# Fitting a helical minibinder to a probable Fe(2+)-trafficking protein

How do you grip a surface that is part oily and part polar? The site on this target, a probable Fe(2+)-trafficking protein, mixes methionines, prolines and a tyrosine with glutamines, positive charges and exposed backbone. A binder has to cover the nonpolar patches without stranding polar groups that would otherwise bond to water.

The target sequence is: MTRTVLCRKYKEELPGLERPPYPGAKGEDIYNHVSQQAWGDWQKHQTLLINERRLNMMNAEDRKFLQGEMDKYLSGEEYAKADGYVPPAE

The starting binder, a 72-residue minibinder, is: MNKEVEELAKLVEEVLEEAIKKGMSPRMARYIKRRLRNILKSDNSPARKEIALIHLIFMLDFFLEDAERRAQ

All structures and binding outcomes here are computational estimates, and none has been measured. The binder meets the target mainly through its first and third helices. Each step makes substitutions in the template, meaning the best design so far, and is compared with it. Target residues are always identified as such; all others belong to the binder.

## Methionine in place of Phe63

What happens if a flexible chain replaces this third-helix ring, which only grazes target Pro23? Predicted binding is reduced, so phenylalanine stays. Methionine lies against the proline more fully, but Met59 loses target Tyr22 and Asp66 loses target Gly24. Small shifts also add contacts elsewhere, leaving no clear explanation.

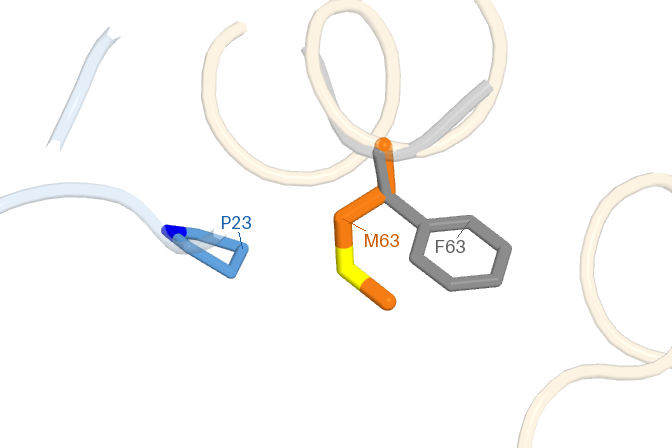
Methionine in place of Phe63 near target Pro23, with the old side chain gray, the new one orange and target residues blue. Throughout, dashed lines are the polar contacts of just the one model drawn; only those that persist from model to model count as bonds in the text.

## Tyrosine in place of Glu7

Glu7, in the first helix, rests against target Met58. Does an aromatic ring suit that neighbor? Predicted binding is essentially unchanged, and the template stands. Tyrosine touches the same methionine while Leu11 loses it, so one contact may simply be traded for another.

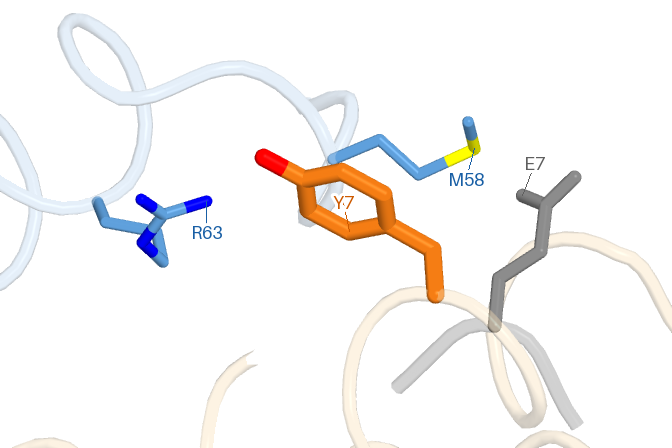
Tyrosine in place of Glu7, with target Met58 and Arg63.

## Leucine in place of Met28

Met28 sits in the second helix, without a consistent target contact. What does a branched side chain do here? Predicted binding is improved, and Leu28 joins the template. It settles against target Pro23. Leucine is less flexible than methionine and plausibly offers the proline ring a steadier nonpolar partner.

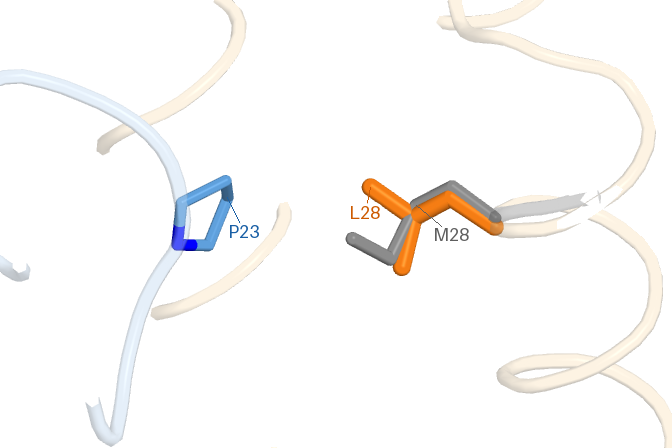
Leucine in place of Met28, with target Pro23.

## Arginine in place of Glu7

Does reversing the charge beside target Met58, which Glu7 touches, matter? The calculation shows no real preference, so glutamate remains. Arginine keeps the contact. With acidic, aromatic and basic residues all faring alike, this position probably needs little more than some carbon surface beside the methionine.

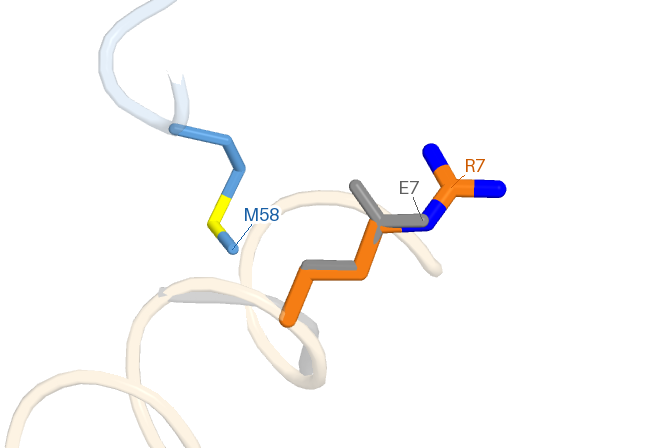
Arginine in place of Glu7, with target Met58.

## Lysine in place of Arg69

Near the end of the third helix, Arg69 brushes target Ala25. Does the type of positive group count? Predicted binding stays about level, and arginine is kept. Lysine makes no lasting contact and Asp66 slips off target Gly24, suggesting that neither light touch matters much alone.

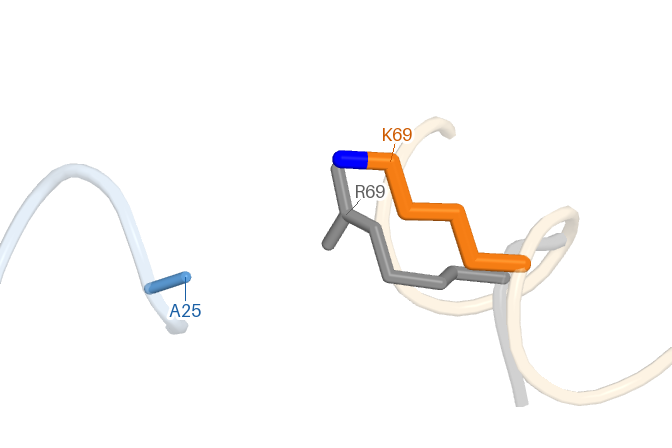
Lysine in place of Arg69, with target Ala25.

## Glutamate in place of Asp66

Asp66 lies against target Gly24 and hydrogen-bonds to the backbone of target Ala25. What does an extra methylene do? The predicted effect is negative, and aspartate stays. Glutamate only skims both residues, and the hydrogen bond is gone. The charge is the same, so the likely issue is reach: the shorter acid puts its carboxylate where the backbone can bond to it.

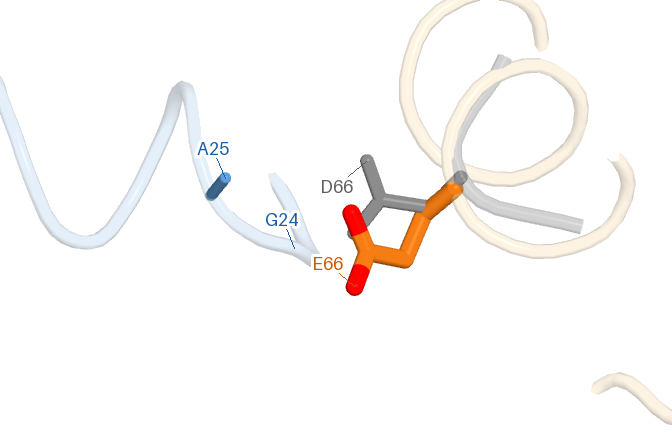
Glutamate in place of Asp66, with target Gly24 and Ala25.

## Phenylalanine in place of Leu11, tyrosine in place of Phe63

Leu11 contacts target Met58 from the first helix, and Phe63 grazes target Pro23. How does added bulk at both fare? Predicted binding is sharply reduced, and neither substitution is kept. Phe11 reaches target Met58 and Arg63, and Tyr63 remains peripheral, but Leu8 loses target Met57 and Met58. The larger ring may push the first helix away, although the two effects cannot be separated.

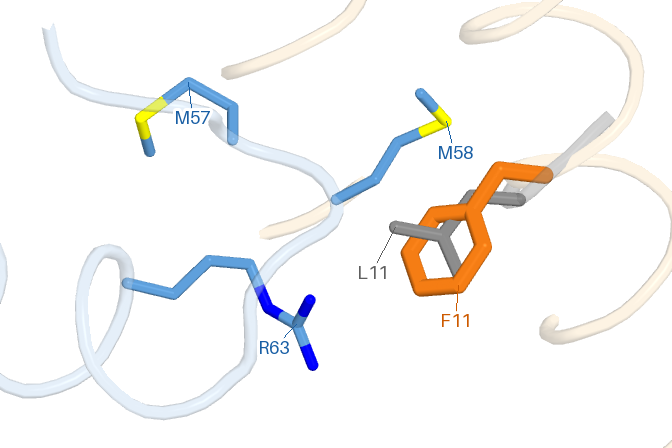
Phenylalanine in place of Leu11, with target Met57, Met58 and Arg63.

## Leucine in place of Phe62

Phe62, in the third helix, touches target Tyr22, Lys26, Gln67 and Met70. Can an aliphatic side chain do the same job? It is strongly disfavored by the calculation, so the ring stays. Leucine retains only target Tyr22 and Lys26. Asp61 and Asp66 also lose their hydrogen bonds, though Glu65 gains a salt bridge to target Lys64. The broad ring appears to span the site and hold its polar neighbors in position.

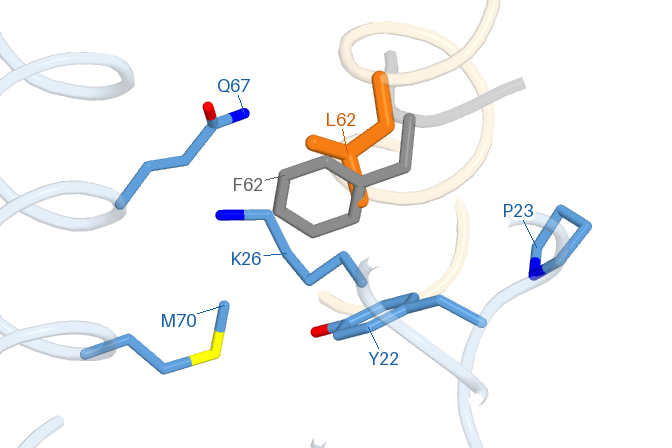
Leucine in place of Phe62, with target Tyr22, Pro23, Lys26, Gln67 and Met70.

## Phenylalanine in place of Ile51

Early in the third helix, Ile51 makes only glancing contact with target Gln43, Thr47 and Ile50. What does a ring do there? The predicted effect is positive, and Phe51 enters the template. It rests on target Gln43, while Ile57 and Phe58 gain contact with target Arg63. A flat ring can lie along a glutamine side chain, and its longer reach may help seat the helix.

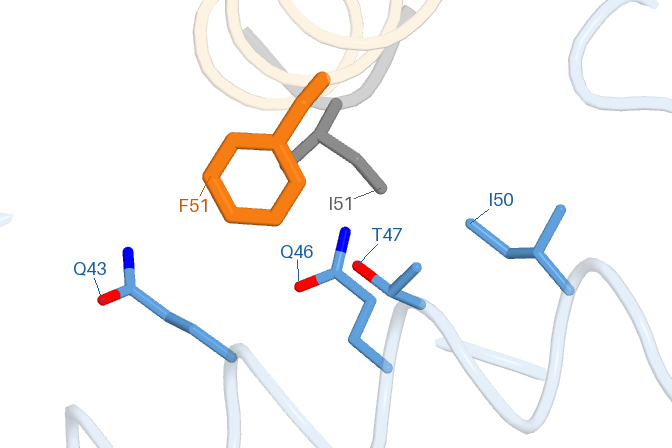
Phenylalanine in place of Ile51, with target Gln43, Gln46, Thr47 and Ile50.

## Glutamate in place of Asp61, aspartate in place of Phe62

Asp61 now forms a salt bridge with target Arg63 and a hydrogen bond with target Gln67, while Phe62 spans target Tyr22, Lys26, Gln67 and Met70. How does a pair of acids fare? Predicted binding falls steeply, and the template is retained.

Glu61 keeps the salt bridge but not the hydrogen bond. Asp62 pairs with target Lys26 and bonds to target Gln67. Despite some new contacts elsewhere, Leu8 loses target Met57 and Met58, and His55 loses its hydrogen bond to the backbone of target Pro21. Given the leucine result, the missing ring is the likelier cause, though it is not isolated here.

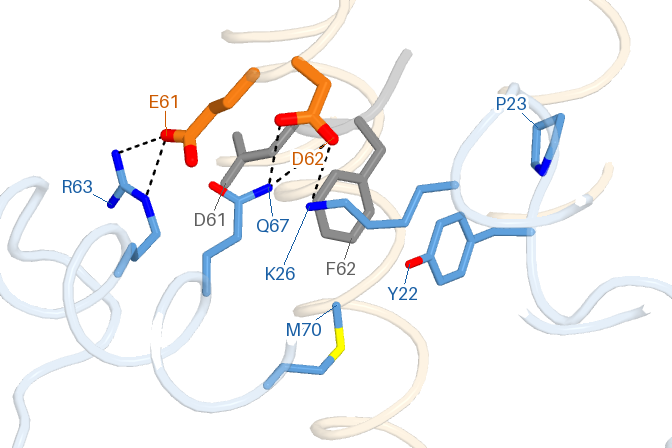
Glutamate in place of Asp61 and aspartate in place of Phe62, with target Tyr22, Pro23, Lys26, Arg63, Gln67 and Met70.

## Valine in place of Ala67

Ala67, late in the third helix, has no regular contact with the target. Does a little more bulk register? Predicted binding is unchanged, so alanine remains. Valine makes no contact either, as expected for a position outside the interface.

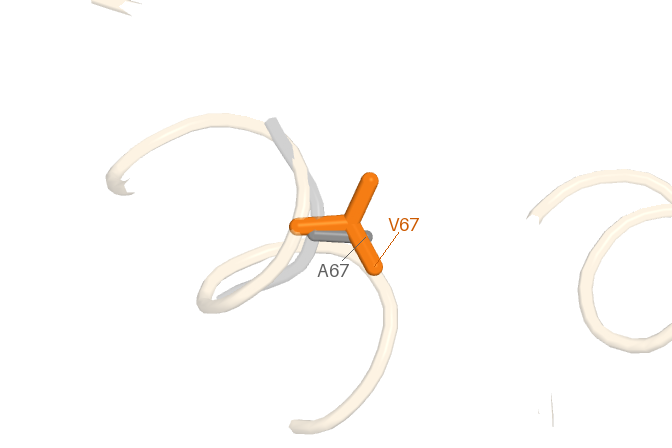
Valine in place of Ala67, with no target residue close enough to be drawn.

## Valine in place of Phe58, methionine in place of Arg69

Phe58 sits among target Tyr22, Met57, Arg63, Leu66 and Gln67, while Arg69 brushes target Ala25. What follows from changing both? The predicted effect is strongly negative, and both are discarded. Val58 reaches only target Tyr22, Met69 has no stable partner, and Asp61 loses its bond to target Gln67. Valine probably leaves a hollow where the ring sat, although methionine may share the blame.

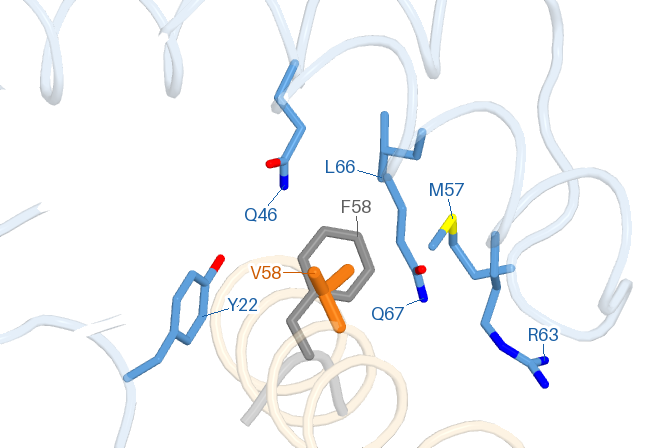
Valine in place of Phe58, with target Tyr22, Gln46, Met57, Arg63, Leu66 and Gln67.

## Alanine in place of Leu11

Leu11 leans on target Met58. Is a methyl group enough? Predicted binding is greatly reduced, so leucine stays. Alanine still touches the methionine, and Phe58 even gains target Met70, so the contacts do not explain the loss. Leucine may bury more surface or brace the binder's own helices.

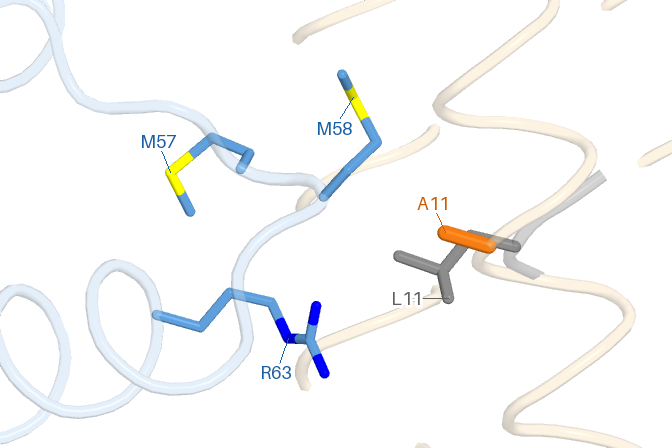
Alanine in place of Leu11, with target Met57, Met58 and Arg63.

## Lysine in place of Leu8, leucine in place of Phe62

Leu8 covers target Met57 and Met58, and Phe62 stretches from target Tyr22 to Met70. How do these substitutions fare together? The calculation heavily disfavors them, and neither is carried forward. Lys8 keeps only target Met57, Leu62 has no dependable contact, and Asp66 lets go of the target loop. Leucine at 62 was very costly alone, so this step says little about lysine.

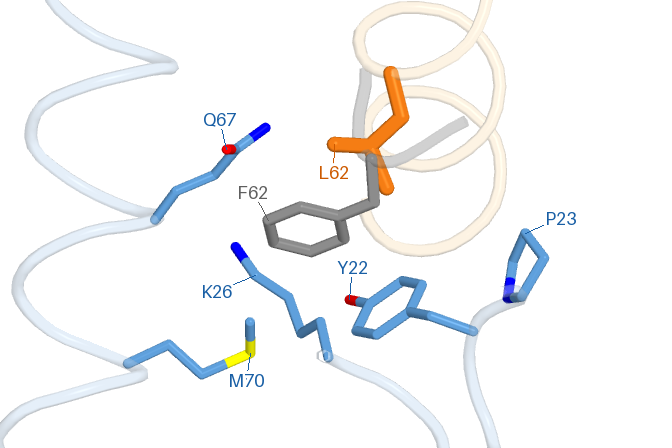
Leucine in place of Phe62, with target Tyr22, Pro23, Lys26, Gln67 and Met70.

## Arginine in place of Lys33, glutamate in place of Asp61

Lys33, in the second helix, has no steady partner on the target; Asp61 bonds to target Arg63 and Gln67. What do two charge-preserving swaps do? They are favored by the calculation, and both join the template. Arg33 stays clear of the target. Glu61 keeps both bonds and also lies along target Arg63, which Ile57 no longer touches. That closer fit could explain the gain, but Arg33 may contribute indirectly.

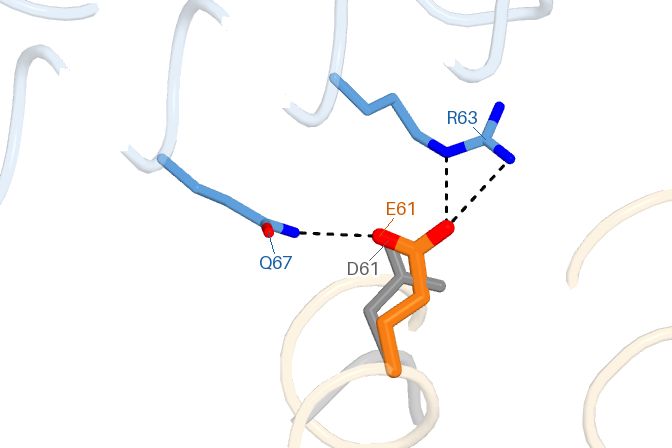
Glutamate in place of Asp61, with target Arg63 and Gln67.

## Glycine in place of Met59

Met59, in the third helix, contacts target Tyr22 and Pro23. What happens without its side chain? Predicted binding is about the same, and methionine is retained. Glycine hardly reaches the tyrosine, while Phe58 gains target Met70. Neighbors may compensate, or these contacts may simply contribute little.

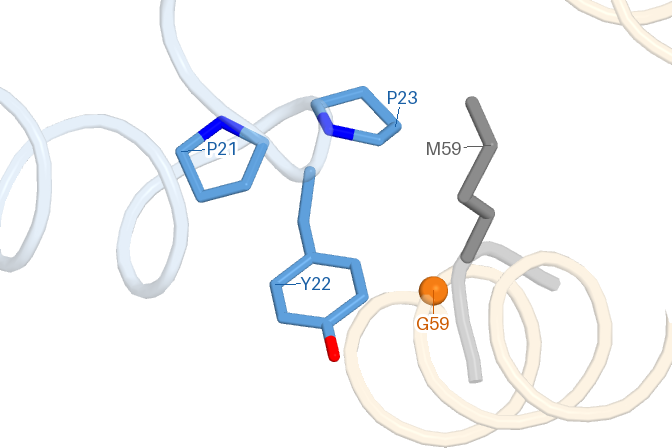
Glycine in place of Met59, with target Pro21, Tyr22 and Pro23.

## Aspartate in place of Glu61, histidine in place of Arg69

Glu61 lies along target Arg63 and bonds to it and to target Gln67; Arg69 brushes target Ala25. How does shortening both play out? Predicted binding is reduced, leaving the template as it is. Asp61 keeps the bonds but loses the snug contact with the arginine, and His69 makes no consistent contact. This fits a preference for glutamate, though position 61 again does not change alone.

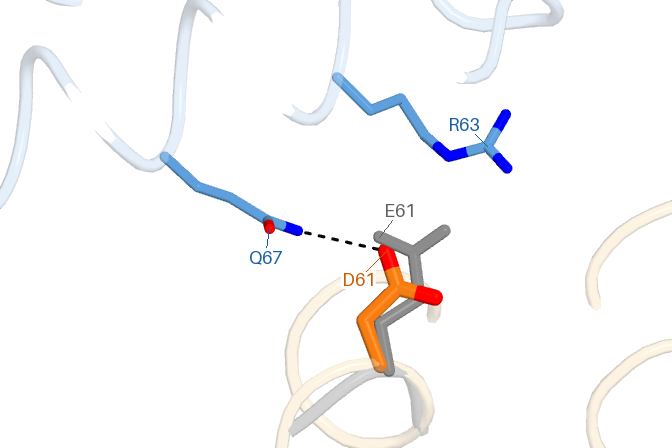
Aspartate in place of Glu61, with target Arg63 and Gln67.

## Histidine in place of Phe58, proline in place of Glu65

Phe58 nestles among target Tyr22, Met57, Arg63, Leu66 and Gln67, while Glu65 has no persistent contact in this template. What do a polar ring and a proline do to the third helix? The predicted effect is severely negative, and both are dropped. The complex cannot be modelled reliably, so there are no contacts to interpret. Histidine may suit the largely nonpolar pocket poorly, and proline, lacking a backbone NH, may disrupt the helix.

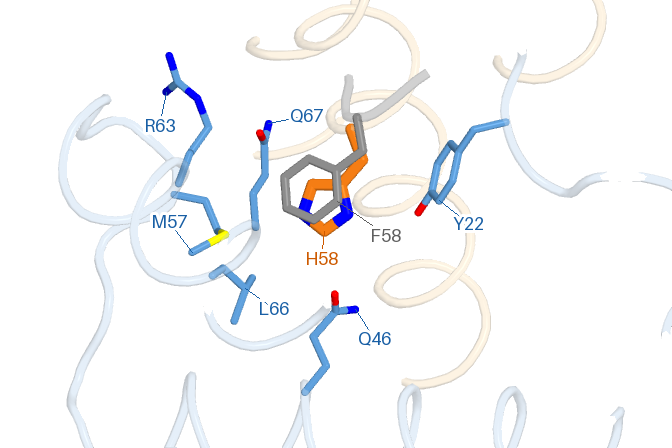
Histidine in place of Phe58, with target Tyr22, Gln46, Met57, Arg63, Leu66 and Gln67.

## The resulting design

The best design carries Leu28, Arg33, Phe51 and Glu61. Its predicted binding is much improved over the start, and its interface is modelled with confidence.

Its sequence is: MNKEVEELAKLVEEVLEEAIKKGMSPRLARYIRRRLRNILKSDNSPARKEFALIHLIFMLEFFLEDAERRAQ

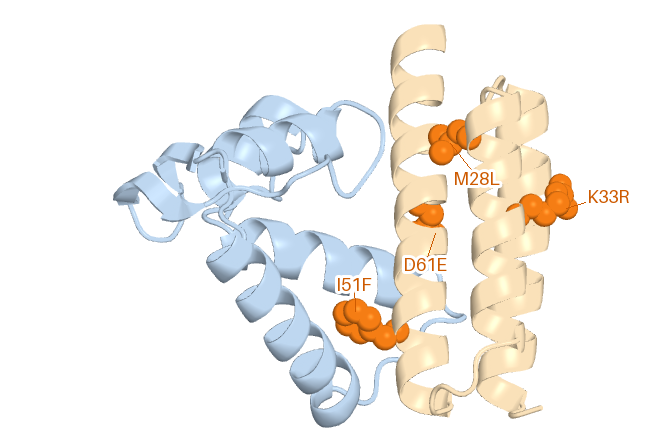
The final complex, with the target pale blue, the binder pale orange and the side chains that differ from the start as orange spheres.

## What this target wants

The predictions favor an aromatic center, with Phe58 and Phe62 flanking target Tyr22 and Gln67. Around it, they favor leucine at 11 beside target Met58, leucine at 28 on target Pro23 and phenylalanine at 51 on target Gln43. Phenylalanine also beats methionine at 63. Leu8 and Ile54 cover target Met57, and His55 bonds to the backbone of target Pro21, though none is tested alone.

Acids appear to need the proper length: short aspartate at 66 for the backbone of target Ala25, and probably glutamate at 61 for target Arg63 and Gln67. Positions 7, 59 and 67 tolerate the substitutions tried, and 69 accepts lysine.

The calculations argue against shrinking either central ring, trading one for a polar group, or cutting back Leu11. Extra bulk at 11 and proline in the third helix are also suspect, though each appears only in a paired substitution.